# Reading a nanobody interface with a bacterial STAS domain protein

The starting design was a 122-residue nanobody (VHH) that sat with its CDR2 and CDR3 loops against a bacterial STAS domain-containing protein. All structures and binding outcomes described here were computed, not measured.

Target sequence: MTMEFATEIVGEKGYIRVNGDLDSEASGEALRKAFNEIFDKGKRTVVLDLSGVQIINSYGIGKVLMCYKRLKAENGVLMVKPLQGFVKEAFELLMLDKLIQIAG

Starting binder: DVQLVESGGGLVQPGGSLRLSCAASGFSISTYAMGWFRQAPGKEREFIGAISQIRGRTNYAVSVKGRFTISRDNSKNTLYLQMNSLRPEDTAVYYCAAALLFSRSPDAYDYWGQGTLVTVSS

Structure prediction before any mutation:
């Protein structure tokens, strides 16, 4: 299994690009760590790019929700892009597409 | 009570075909991602393939892609695995399983059948 996370800060926005599946405890924890790098630097607008993700399950969803809640608690925003394939189905099933902002 | 019961296993020659069924009770398979796994003696449980509940999207392990096909019949609450071009290395106990979200990881599946044995031998 090869998971790659790329983080980048541009102005007041943090970006996380994920390549690989978010379907294990290890991949979920890796997302949490990538998020913490941005959050700990004070950024409260975070874009999560899931274009490189084929499968997301409860491990991954749990960490995405953690990111959302932590940002919301400090009046920030989590945006997700793009929603496609199995990831889109997972978000729709859990109504997360109604809760989490979708970046254009 | 939630129950998954596999059937259709048996002895088949290399190159042959076999269709497995998984009858579900206690829940509707239309509300779960449904998967097939197998376990050969001394090996860990291996993902074969699964089908998503909303759009019926499938994903297969590379080792079986093109040879195995997952389908389901919601009116019969039954999941199927059509296995073609069988090889001796396909010999295993085959399990169906259900999860709230599509996954290739056995740890993500909440309900499991007891399995049905498939033996591929000349």

Numbering runs sequentially along each chain, not by an antibody scheme.

In CDR2, binder S52, I54, R55, R57 and N59 covered a mostly helical stretch of the target comprising G85, F86, E89, E92 and L93. In CDR3, binder L101 and F102 lay against a largely hydrophobic surface, while S103 and R104 made polar contacts with the target's loop residues N57, Q54 and D21.

## 1. N59F

The first mutant carried N59F, and predicted binding was diminished by it. Binder N59 had rested against target F86. The mutant could not be placed reliably, so no new contacts explain the loss.

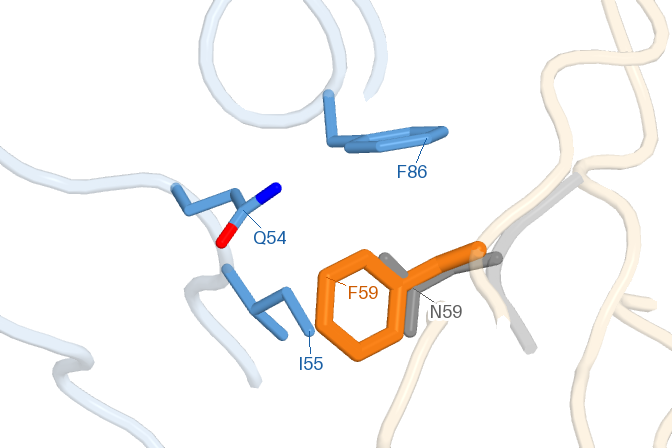
N59F is shown near target Q54, I55 and F86, with the old side chain gray, the new one orange and target residues blue. Each close-up shows one of several predicted models, with close polar atoms joined by dashes; the text counts only contacts that most of the models share.

## 2. I54V

Applied to the running best, I54V was predicted to be about binding-neutral, and was not kept. The shorter valine lost target E89 but still reached L93, while binder R104 gained contact with target I55.

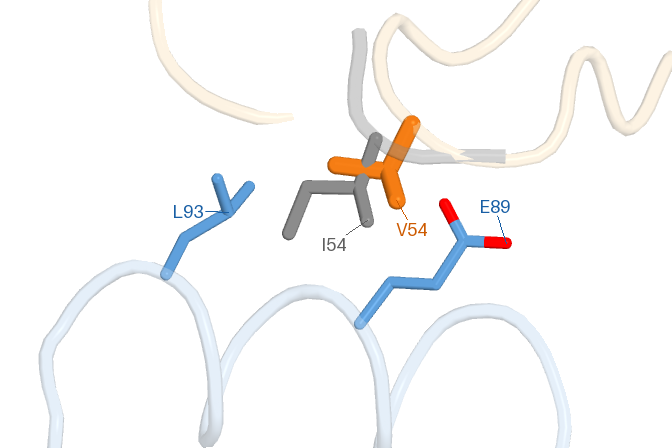
I54V is shown with target E89 and L93.

## 3. I54L

Carrying I54L, the binder was expected to bind better, and it became the running best. Leucine touched target E89 and L93, as isoleucine had. Elsewhere, binder Q53 gained target L93 and binder L101 lost target L94. The two side chains are isomers, so the benefit probably came from shape.

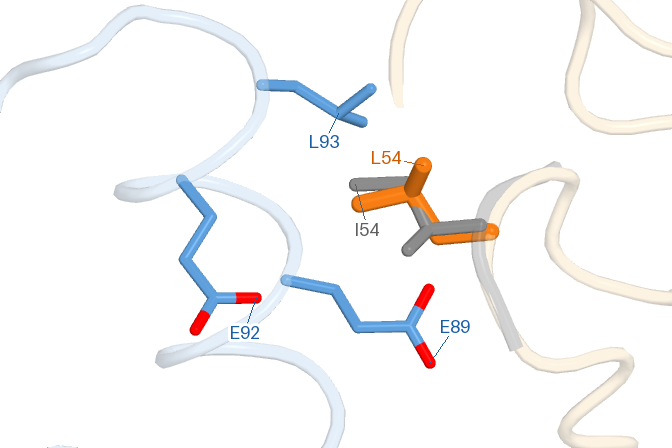
I54L is shown with target E89, E92 and L93.

## 4. R104T

R104T was predicted to be highly detrimental relative to the running best. Binder R104 had formed a salt bridge with target D21 and a hydrogen bond with target Q54. No dependable pose emerged, but a short, uncharged threonine could presumably not replace these interactions.

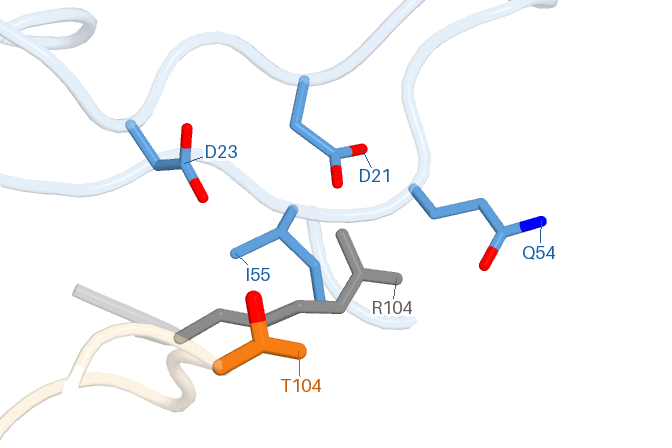
R104T is shown with target D21, D23, Q54 and I55.

## 5. R57S

Next came R57S, which greatly diminished modelled binding. Binder R57 had lain along target G85 and F86 and paired its charge with E89. The mutant's placement was uncertain, plausibly because serine offers neither the long stem nor the positive tip.

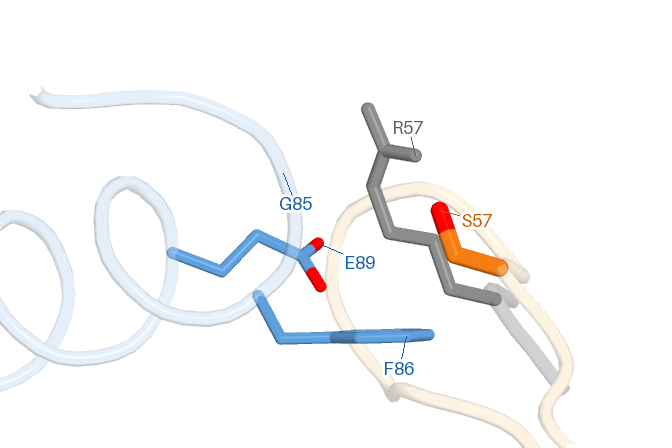
R57S is shown with target G85, F86 and E89.

## 6. R57H

Applied to the running best, R57H strongly disfavored predicted binding, again without a reliable pose. Histidine is larger than serine, but shorter than arginine and mostly neutral. Together, the two mutants suggested that pairing with target E89 took both reach and charge.

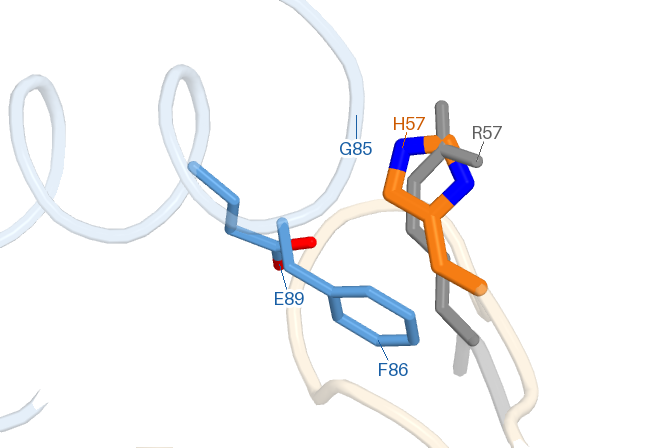
R57H is shown with target G85, F86 and E89.

## 7. A108T

Carrying A108T, the binder was predicted to bind better, and the replacement joined I54L in the running best. In CDR3, alanine had only grazed target N57, whereas threonine rested against target Y59. Binder L101 also gained target S58 and L94, and binder R104 formed a salt bridge with target D23. The modest extra bulk may have seated the whole loop better.

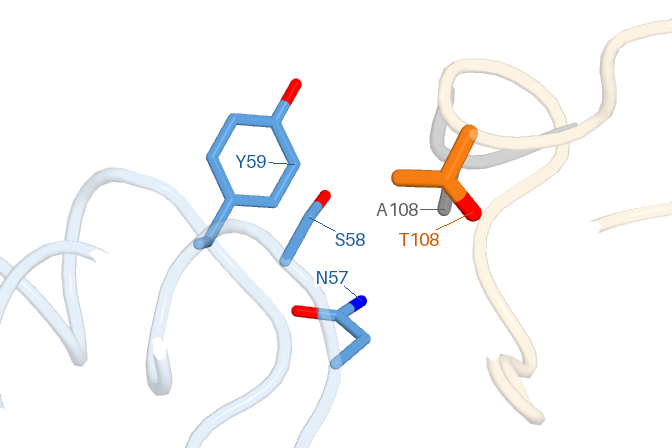
A108T is shown with target N57, S58 and Y59.

## 8. S52R

S52R was expected to be severely detrimental to binding. Binder S52 had nestled against target F86 and hydrogen-bonded to E89. The mutant had no trustworthy pose. Although arginine complements glutamate in charge, it probably lacked room here.

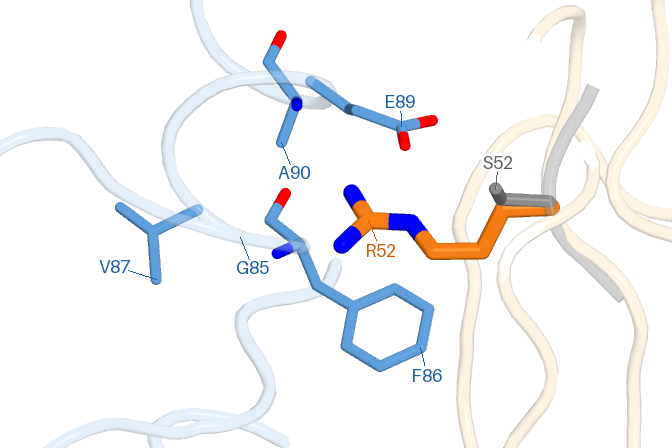
S52R is laid onto the earlier design's pose, with target G85, F86, V87, E89 and A90.

## 9. L54F and R55K

Here L54F and R55K were examined together, and computed binding was sharply diminished. Binder F54 lost target E89 and only brushed L93. Binder K55 still touched target E89 but lacked arginine's salt bridge to E92. Binder N59 and R104 gained hydrogen bonds to target Q54, but binder Q53 lost target L93 and R104 lost its bridge to target D23. Neither replacement could be blamed alone.

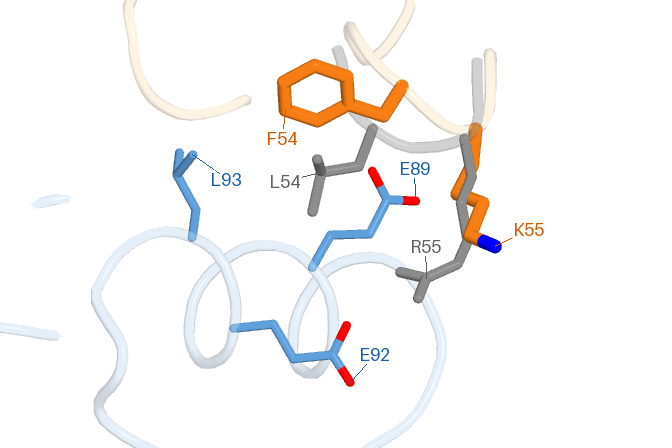
L54F and R55K are shown with target E89, E92 and L93.

## 10. Q53R

Applied to the running best, Q53R heavily disfavored modelled binding. Both glutamine and arginine lay against target L93, so the contacts did not explain the drop.

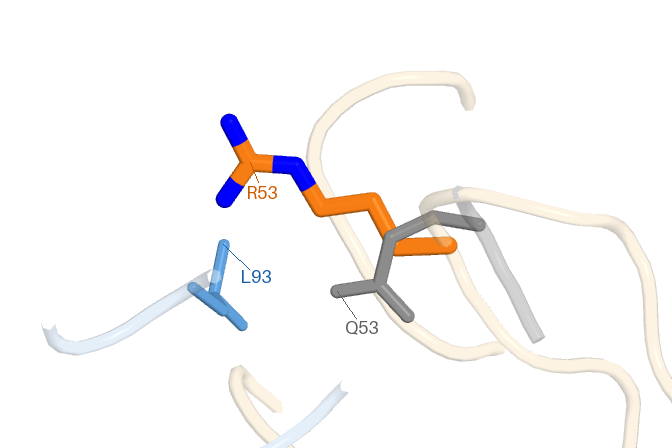
Q53R is shown with target L93.

## 11. T108Y

Carrying T108Y, the binder was predicted to bind far worse than the running best. Tyrosine kept target Y59 and added N57, and binder R104 gained a hydrogen bond to target Q54. However, binder S103 lost both its hydrogen bond and its packing with target N57. The large ring may have displaced a more useful interaction.

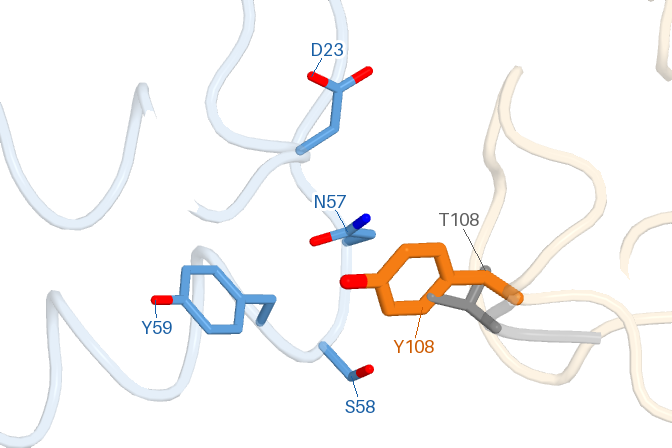
T108Y is shown with target D23, N57, S58 and Y59.

## 12. L100F and F102I

L100F with F102I was predicted to be beneficial, and both entered the running best. Binder L100 had scarcely reached target L93, whereas F100 covered L93 and L94. Binder I102 kept target F86 but gave up I55. Binder N59 now touched target I55 and hydrogen-bonded to target Q54, while binder L101 lost target S58. Better burial of the target's leucines may have helped, though this mutant did not separate the two replacements.

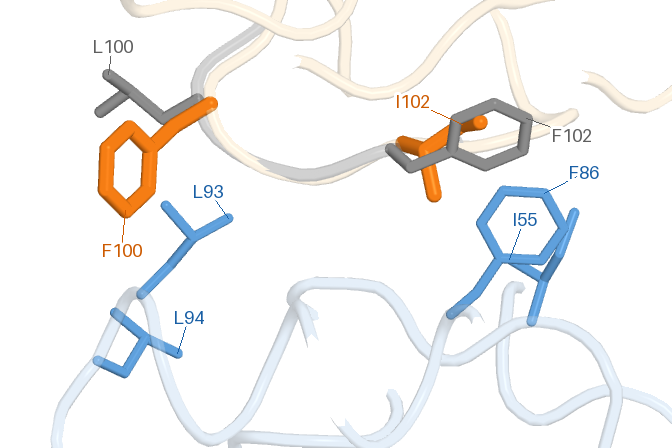
L100F and F102I are shown with target I55, F86, L93 and L94.

## 13. S105R

When S105R was examined, predicted binding was essentially unaffected, and serine stayed. A hydrogen bond to the backbone of target D23 gave way to packing against target S24 and Y59, apparently an even trade.

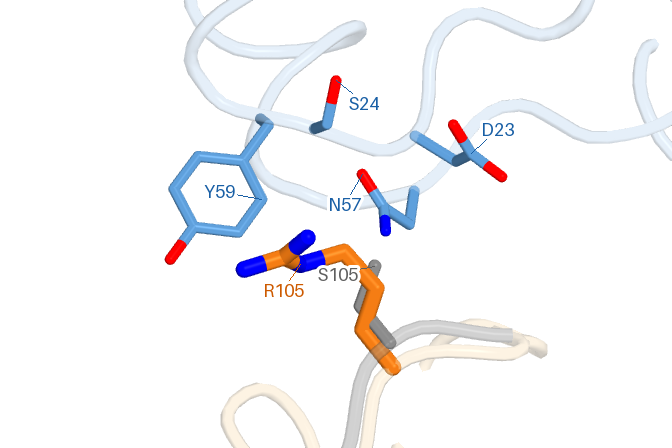
S105R is shown with target D23, S24, N57 and Y59.

## 14. F100V

Applied to the running best, F100V disfavored computed binding. Valine lost target L94 and hardly met L93, supporting the idea that this position benefited from a large hydrophobic group. Binder S105 also lost its hydrogen bond to target D23, and binder D107 its packing against target Y59.

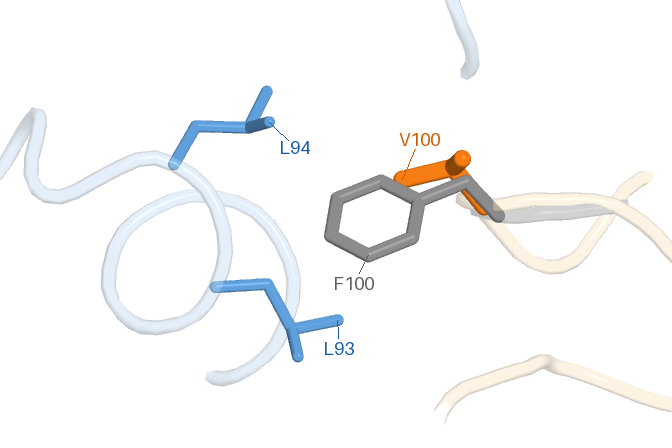
F100V is shown with target L93 and L94.

## 15. R104V

Carrying R104V, the binder was expected to bind far worse than the running best. Binder R104 had by now been resting against target I55, whereas valine only skimmed target D23. As with threonine, lost length or lost charge near the acidic loop may have mattered, although no salt bridge was broken this time.

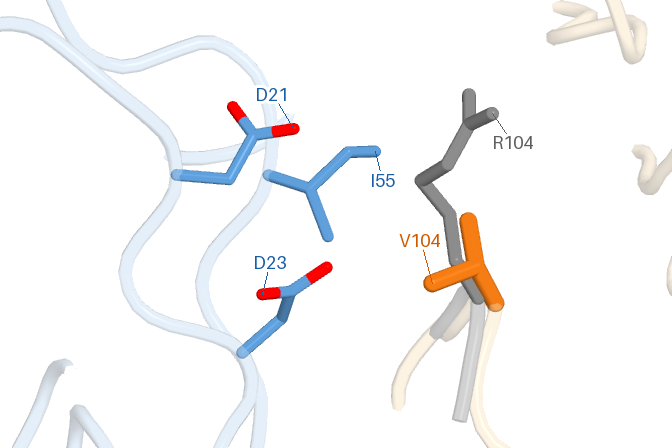
R104V is shown with target D21, D23 and I55.

## 16. N59F and T108S

N59F with T108S was predicted to be detrimental. Binder F59 touched target Q54, I55 and F86 but lacked asparagine's hydrogen bond to Q54. Binder S108 lost target Y59 and only grazed N57. Binder R104 lost target I55, and binder S105 and D107 lost hydrogen bonds to target D23 and Y59, respectively. N59F alone had already ranked worse in the starting design, so the share due to T108S remained unclear.

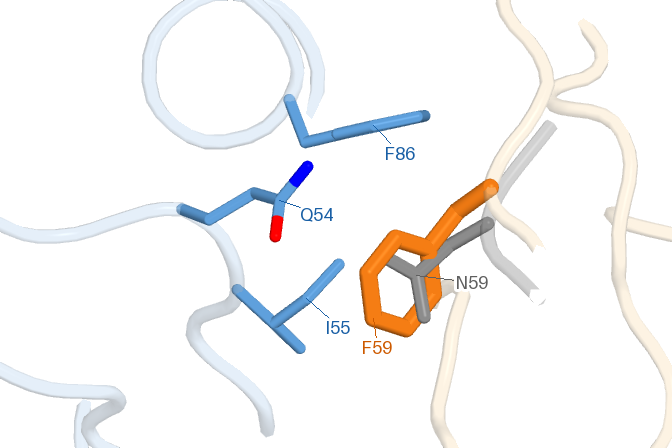
N59F is shown with target Q54, I55 and F86.

## 17. N59V

Here N59V was examined. Modelled binding was little changed, and asparagine was retained. Valine kept target I55 and F86 without the hydrogen bond to Q54. That bond therefore seemed dispensable, and phenylalanine's difficulty more likely lay in its bulk.

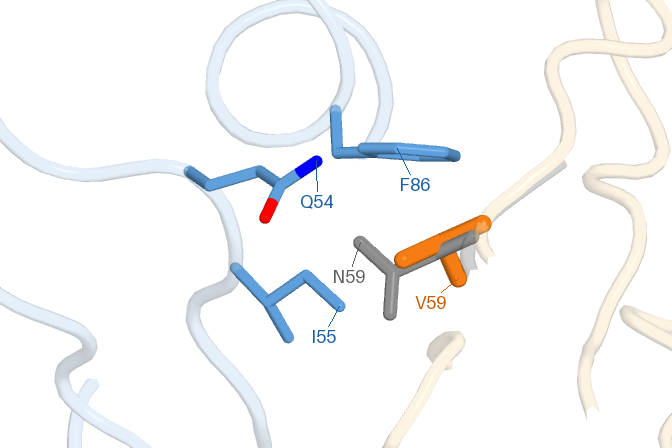
N59V is shown with target Q54, I55 and F86.

## 18. T108D

Applied to the running best, T108D disfavored predicted binding. Aspartate left target Y59 and hydrogen-bonded to target N57, while binder S103 lost its contacts with that asparagine and binder S105 lost its bond to target D23. As with tyrosine, engaging target N57 from this position appeared to come at the expense of S103.

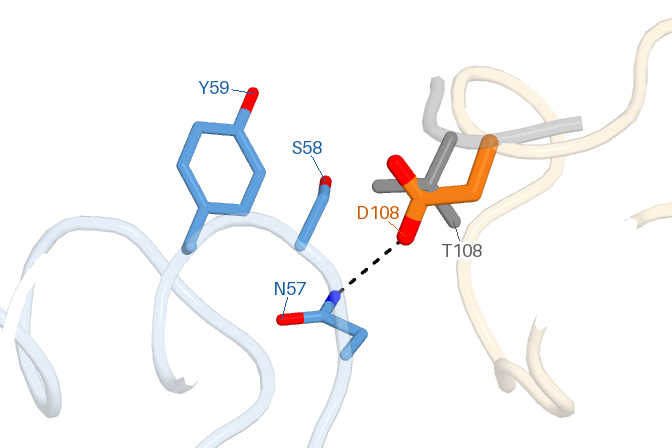
T108D is shown with target N57, S58 and Y59.

## The resulting design and the target's preferences

The overall best was mutant 12, carrying I54L, L100F, F102I and A108T. It was predicted to bind far better than the start, with a confidently modelled interface.

Final binder: DVQLVESGGGLVQPGGSLRLSCAASGFSISTYAMGWFRQAPGKEREFIGAISQLRGRTNYAVSVKGRFTISRDNSKNTLYLQMNSLRPEDTAVYYCAAAFLISRSPDTYDYWGQGTLVTVSS

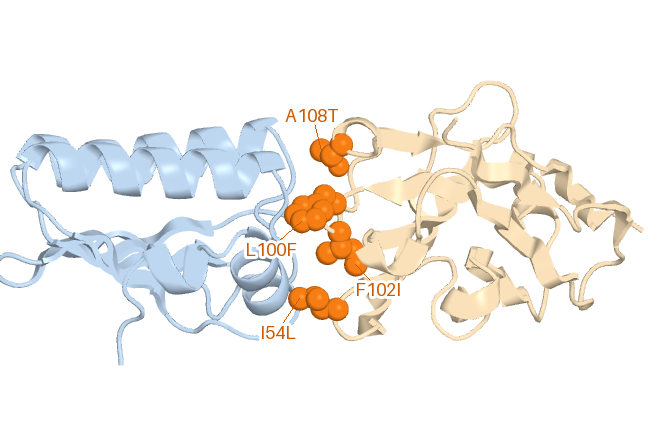
The final complex is shown with the target pale blue, the binder pale orange and side chains that differ from the start as orange spheres.

Against target E89 and E92, the predictions favored arginines at binder positions 57 and 55, although 55 was changed only as part of a pair. They also favored a small serine at 52 and glutamine at 53. Arginine at either was costly, so positive charge suited only particular places.

Over the target's hydrophobic F86, A90, L93 and L94, the preferred binder had leucine at 54 and a large aromatic ring at 100, alongside L101 and I102. Position 59 accepted compact asparagine or valine better than phenylalanine.

Along the target's loops, the predictions favored the long arginine at binder 104 and an undisturbed hydrogen bond from binder S103 to target N57. Threonine at 108 reached target Y59 while leaving that bond intact. The changes to avoid, by these predictions, were shortening binder R57, R104 or F100, crowding position 52, and placing a bulky or acidic side chain at 108.